Mutating a nanobody against an allophanate hydrolase C-terminal domain-containing protein

The starting design is a 112-residue nanobody (VHH): EVQLVESGGGLVQAGGSLRLSCVASGITISSDILAWYRQPPGNERDWVATIDDTGGHYADSVKGRFTVSRDNAKNTLYLQMNSLEPEDTATYYCWDHDNVIWGQGTLVTVSS

Its target is an allophanate hydrolase C-terminal domain-containing protein, or possibly one domain of it: MFQLAVAGAHLTGLPLNYQLTELGAKLVKTVRTAPVYKMYSLGPKPALIRQPEGTPGGSLELELWEMPIEKVGFFLRDGVKEPLGIGDVLLEEGSVVKGFIGEAYAVAAAPDITHHGGWRAYLAASQK

Folding the sequences together gives this model.
Amino acid sequence: MFQLAVAGAHLTGLPLNYQLTELGAKLVKTVRTAPVYKMYSLGPKPALIRQPEGTPGGSLELELWEMPIEKVGFFLRDGVKEPLGIGDVLLEEGSVVKGFIGEAYAVAAAPDITHHGGWRAYLAASQK
Amino acid sequence: EVQLVESGGGLVQAGGSLRLSCVASGITISSDILAWYRQPPGNERDWVATIDDTGGHYADSVKGRFTVSRDNAKNTLYLQMNSLEPEDTATYYCWDHDNVIWGQGTLVTVSS
């Protein structure tokens, strides 16, 4: 089994969650990043950016999923699109998991939504 | 102006069928990832179905009963709802993921 932290459209109840569940992935738990990240809105999806040491960041809500390791290549091909990638994400309890991270160029003009604490909370604040 | 407008809601008996439409204007939806959500009375919006280039994808609660489709010539998203149950009662919303736009909703009431 391979563990993956997701931050945006793949969260439970959001439009691309099926890309996880159709590969046999299962939700493990809700987790939070260490307080060294910023989150930006790219419109349909967020970008998670690790901050330089000594720079203020926030703790962002993620979901930890586990999937059959033989399915990971299909998820990378179909579910991970520019300007996002998969990299190491530091969690608040100190462990490191693979998760969605954003390219620096993509957030230069993007709104900083870190203060909402996660993508789901950001969407809820925008919902009417 | 860009908008999504749902229609086709109404009162239907349990076991019945209903087809919802979502007409887009001001954008072309032919290659977008599109979704249906529903909001039961007093509850939050729940995901129902997504359509992308690979076809339709469904929440477990509606698999085998609901079918999402689109007609690109009419710039319209559809939700065919069969074997309706009282718990399907909700306001149904269409969502364009790529443009980050909600429709205004159409009420479906399923009577027992």

Residues are numbered sequentially along each chain, not by an antibody scheme. The structures and all effects on binding are computed by a model, not measured.

The nanobody's CDR2 meets a target helix, where binder T50, D52 and H57 all contact target Y18. D52 hydrogen-bonds to that tyrosine, H57 to target E22, and T50 to the backbone of target P15. In CDR1, I33 rests against target L16. In CDR3, H97 and V100 lie against a target loop at P44, with V100 also reaching target G43. Framework Y37 touches target P15 and hydrogen-bonds to the backbone of target G13, while framework R45 meets target Q127 and the backbone of target K128.

Each step mutates the incumbent, the best design so far, and is compared with it. Mutations always refer to the binder.

Q: What is the predicted effect of D98I on binding to the target?

A: Neutral. In CDR3, D98 only grazes target P44, and isoleucine does the same. Trading a negative charge for a branched hydrocarbon makes no new contact, and the starting design remains the incumbent.

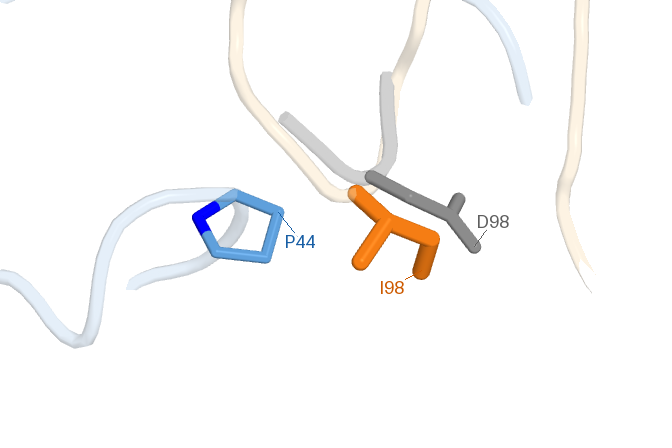
D98I beside target P44, with the old side chain in gray, the new one in orange and the target's residues in blue. In every panel, a dashed line is a polar contact in that particular model; the text follows the consensus of the predictions, so the two can differ.

Q: Is H97V predicted to confer improved recognition of the target?

A: Yes, predicted recognition improves. The histidine in CDR3 lies against target P44, whereas valine settles against target P15. A small nonpolar side chain plausibly suits the hydrocarbon face of that proline ring. H97V is carried forward.

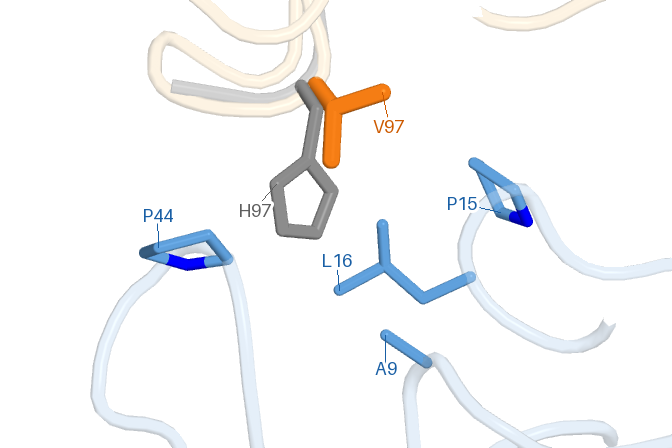
H97V with target A9, P15, L16 and P44.

Q: Assume D98P is introduced. Is binding to the target predicted to drop?

A: Yes, it is predicted to drop. Proline brushes target G43 as well as P44, but elsewhere framework W47 loses the contact it has with target Y18 in the incumbent. Proline restricts the backbone, so it may reshape CDR3 and disturb how the nanobody sits. The incumbent stays.

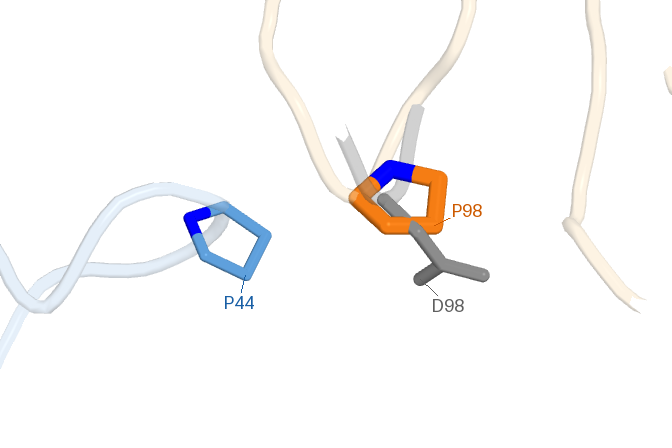
D98P beside target P44.

Q: Is T50I+H57E+D98I expected to be affinity-enhancing or affinity-reducing?

A: It is expected to be strongly reducing, and the model cannot place the variant with confidence. Isoleucine lacks the hydroxyl that probably links T50 to the backbone of target P15, and glutamate at 57 would bring a negative charge close to target E22. Either could hurt, but this step cannot divide the blame among its mutations. None is kept.

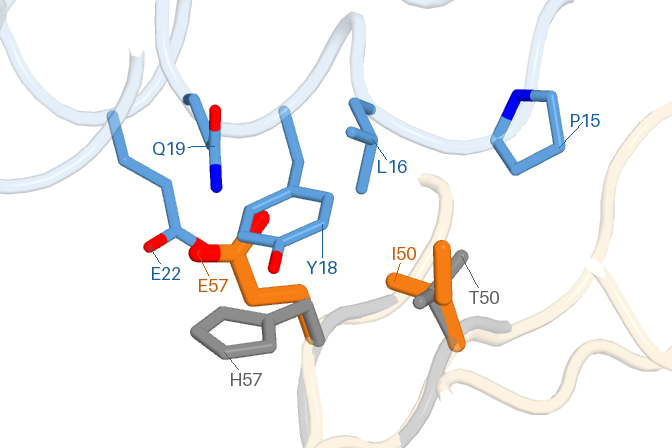
T50I and H57E, overlaid on the earlier design's pose, with target P15, L16, Y18, Q19 and E22.

Q: What effect is T50L predicted to have on binding?

A: A large negative one. In the incumbent, this CDR2 threonine both hydrogen-bonds to the backbone of target P15 and sits against target Y18. Leucine is larger and has no polar group, and with it the model finds no reliable binding arrangement. The likely causes are the missing hydroxyl, crowding, or both. T50 stays.

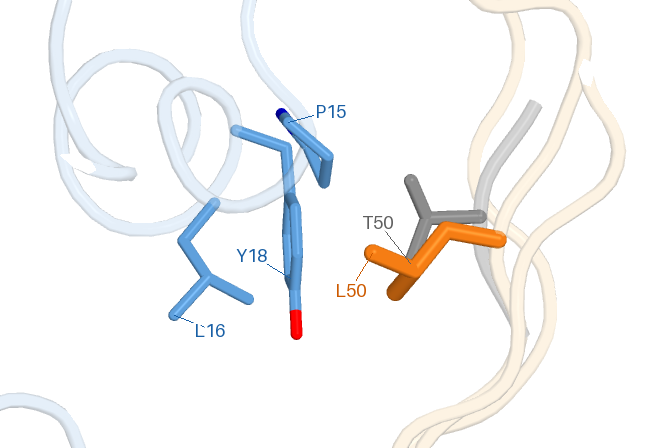
T50L with target P15, L16 and Y18.

Q: Does T50Y confer improved recognition of the target in the prediction?

A: No, predicted recognition worsens sharply, and the nanobody's placement is again uncertain. Tyrosine has a hydroxyl, but carries it at the far end of a bulky ring, where it is unlikely to reproduce threonine's bond to the target P15 backbone. Together with T50L, this suggests a site that needs a short polar side chain. The incumbent is unchanged.

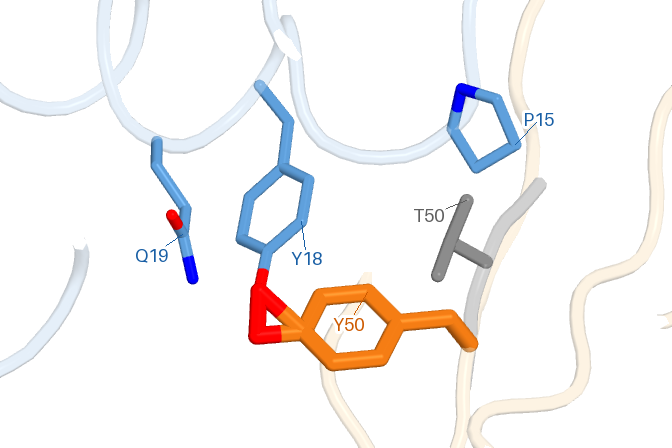
T50Y with target P15, Y18 and Q19.

Q: Assume T50L+H57F+V100G is introduced. Is binding predicted to drop?

A: Yes, it is predicted to drop steeply, with no trustworthy arrangement of the complex. Phenylalanine cannot make H57's hydrogen bond to target E22, and glycine removes the side chain that lies against target G43 and P44. T50L alone already gives a large loss, however, so little can be learned about the other two. The set is discarded.

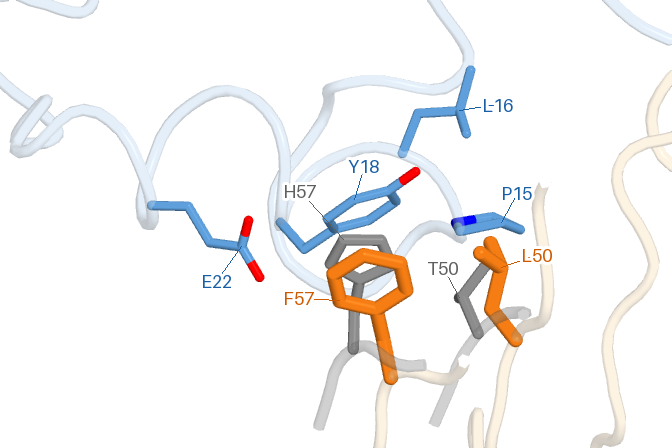
H57F and T50L with target P15, L16, Y18 and E22.

Q: Is D98R expected to be affinity-enhancing or affinity-reducing?

A: It is expected to be strongly reducing. Arginine only skims target G43 and P44, much as aspartate skims P44, and binder A35 even gains a contact with target P15. The contacts do not explain the loss, though the charge reversal may play a part. D98 stays.

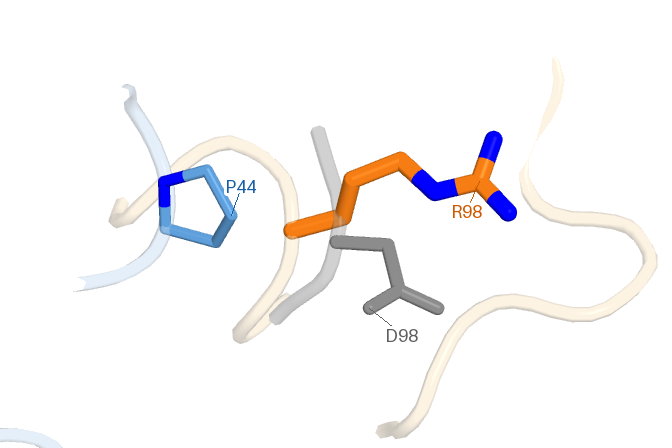
D98R beside target P44.

Q: What is the predicted effect of H57Y on binding?

A: Strongly negative. Tyrosine still lies against target Y18 and E22, but the histidine's hydrogen bond to E22 is gone. An aromatic ring alone seems insufficient at this CDR2 position, probably because histidine's ring nitrogen is placed to meet the glutamate and tyrosine's more distant hydroxyl is not. H57 stays.

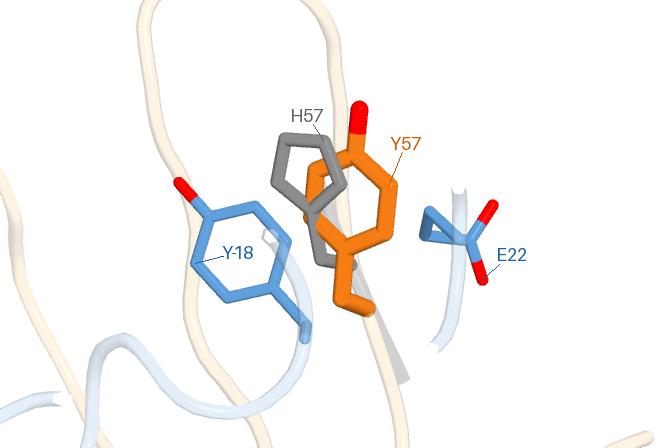
H57Y with target Y18 and E22.

Q: Is D98M predicted to confer improved recognition of the target?

A: No, predicted recognition worsens. Methionine, like aspartate, makes only glancing contact with target P44. Its flexible nonpolar chain finds nothing more to hold, and the contacts give no clear reason for the decline. The incumbent stands.

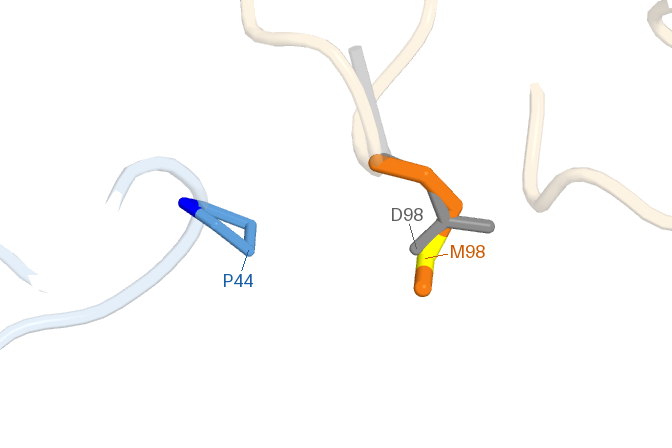
D98M beside target P44.

Q: Assume D52P is introduced. Is binding to the target predicted to drop?

A: No, it is predicted to rise. Aspartate hydrogen-bonds to target Y18, while proline merely brushes it, so the contacts do not account for the gain. Proline may steady CDR2, or removing a charge at the interface may be worth more than the bond. D52P joins H97V in the new incumbent.

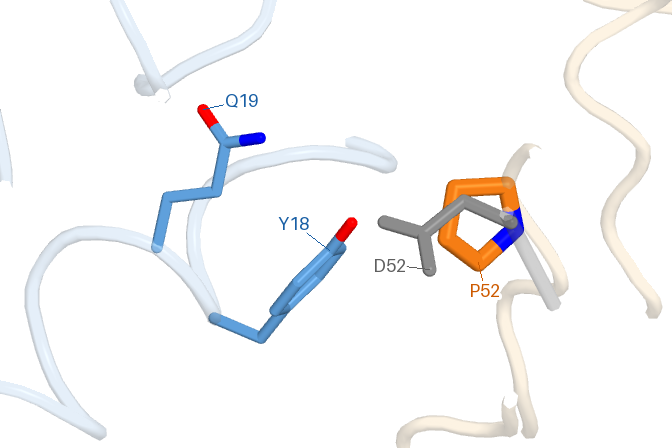
D52P with target Y18 and Q19.

Q: Is P52G+W95Q+V97R expected to be affinity-enhancing or affinity-reducing?

A: It is expected to be strongly reducing, and the model settles on no dependable placement. In the incumbent, W95 and V97 of CDR3 both press against target P15. Glutamine and arginine would surround that nonpolar ring with polar and charged groups, while glycine at 52 could loosen CDR2 near target Y18. Their separate effects are unknown, and none is kept.

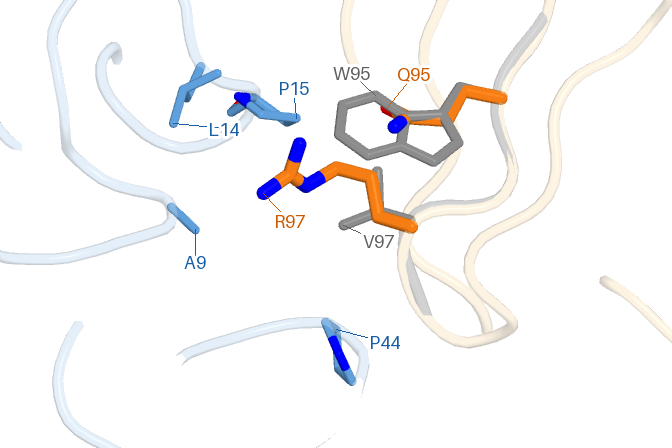
V97R and W95Q, overlaid on the earlier design's pose, with target A9, L14, P15 and P44.

Q: What effect is P52F+H57Y+D98M predicted to have on binding?

A: A large negative one, with the binding geometry left uncertain. H57Y, which removes the bond to target E22, and D98M are each unfavorable alone in an earlier incumbent. Phenylalanine at 52 might also crowd target Y18, but this combination cannot show that. The incumbent stays.

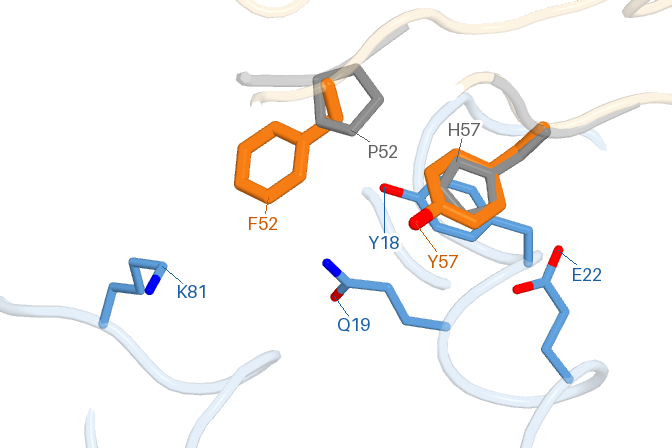
H57Y and P52F, overlaid on the earlier design's pose, with target Y18, Q19, E22 and K81.

Q: Does V97Y confer improved recognition of the target in the prediction?

A: No, predicted recognition worsens greatly. Tyrosine gives up valine's contact with target P15, reaches target A9, L16 and P44 instead, and hydrogen-bonds to the P44 backbone. The richer set of contacts does not explain such a loss. Perhaps the ring is too large to fit between these target residues while staying against P15. V97 remains.

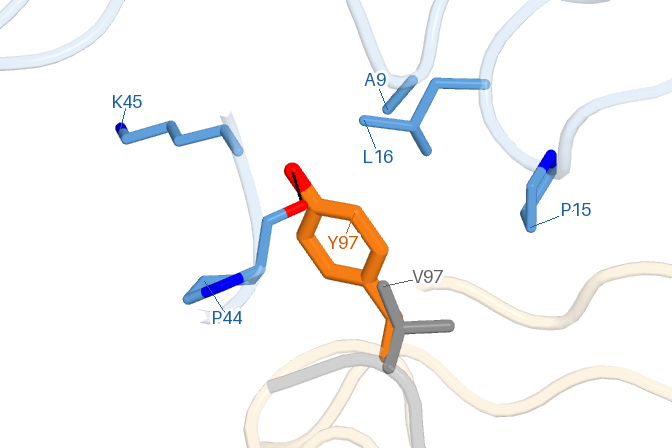
V97Y with target A9, P15, L16, P44 and K45.

Q: Assume T28D+V97H+V100L is introduced. Is binding predicted to drop?

A: No, it is predicted to rise. Position 28 in CDR1 has no lasting contact with the target before or after. The restored H97 keeps valine's contact with target P15, adds target A9 and P44, and hydrogen-bonds to the P44 backbone. At 100, valine touches target G43, whereas the longer leucine reaches target W119 and L123, a hydrophobic helix surface that suits it chemically. Binder W95 loses its contact with target P15.

Valine is preferred to histidine at 97 in the starting design, so the merit of histidine may depend on its neighbors. No mutation can be credited alone, and all three are carried forward.

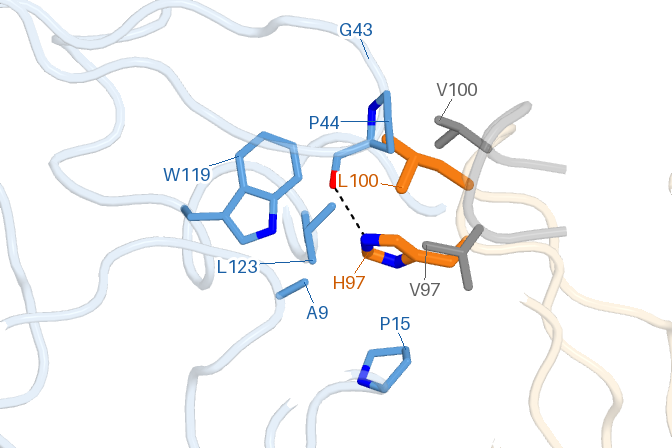
V100L and V97H with target A9, P15, G43, P44, W119 and L123.

Q: Is A35L+D98S+L100G expected to be affinity-enhancing or affinity-reducing?

A: It is expected to be strongly reducing. Leucine at 35 in CDR1 presses on target P15, which alanine only grazes, but S98 and G100 have no steady hold on the target, so the contact with target W119 and L123 disappears.

The whole nanobody shifts. Binder I33 leaves target L16, binder Y37 loses its bond to the target G13 backbone, and binder W47 moves from target Y18 to L14. Binder E44 now touches target S126 and binder D46 bonds to target Q127, evidently without compensating. Added bulk at 35 or the missing side chain at 100 could drive the shift. The incumbent stays.

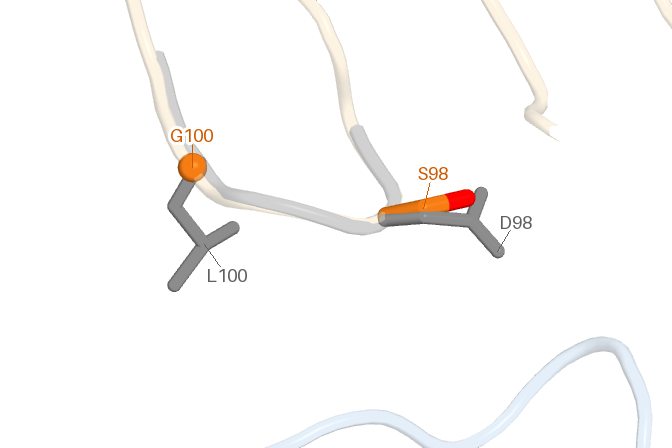
L100G and D98S, with the old binder overlaid on the new pose and no target residue near enough to be drawn.

Q: What is the predicted effect of L100T on binding?

A: Negative. Threonine is shorter and more polar than leucine, and it only brushes target G43 and P44 instead of reaching target W119 and L123. This single mutation supports the inference that leucine's hydrophobic contact with that helix contributes. L100 stays.

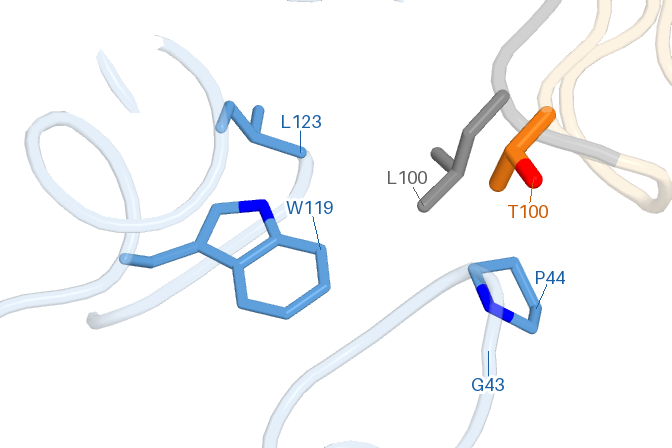
L100T with target G43, P44, W119 and L123.

The best design overall is the incumbent formed by T28D+V97H+V100L. It differs from the start by T28D+D52P+V100L, since position 97 has returned to histidine. Its predicted binding is far better than the starting design's, and the model is confident of its interface.

The final sequence is: EVQLVESGGGLVQAGGSLRLSCVASGIDISSDILAWYRQPPGNERDWVATIPDTGGHYADSVKGRFTVSRDNAKNTLYLQMNSLEPEDTATYYCWDHDNLIWGQGTLVTVSS

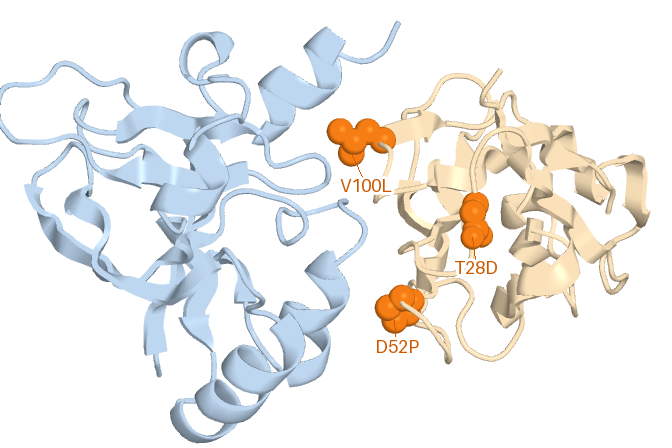
The whole final complex, with the target in pale blue, the binder in pale orange and the side chains that differ from the start as orange spheres.

On this target, the predictions favor a binder anchored around target P15, Y18 and E22. That means a short hydroxyl-bearing threonine at binder position 50 to bond to the P15 backbone, and histidine at 57 to lie against Y18 and bond to E22. Proline is favored over aspartate at 52, even at the cost of a hydrogen bond.

In CDR3, they favor a hydrophobic side chain at 100 long enough to reach target W119 and L123, as leucine does. At 97 they favor valine or histidine, depending on context, with the side chain against target P15. Supporting contacts in the final model come from binder I33 on target L16, binder Y37 on the target G13 backbone, binder W47 on target Y18, and binder W95 and W102 on target Q127.

The predictions argue against larger side chains at 50, tyrosine at 57 or 97, and threonine at 100. They also give no reason to replace aspartate at 98, despite its slight contact: isoleucine makes no difference, proline and methionine lower predicted binding, and arginine lowers it sharply.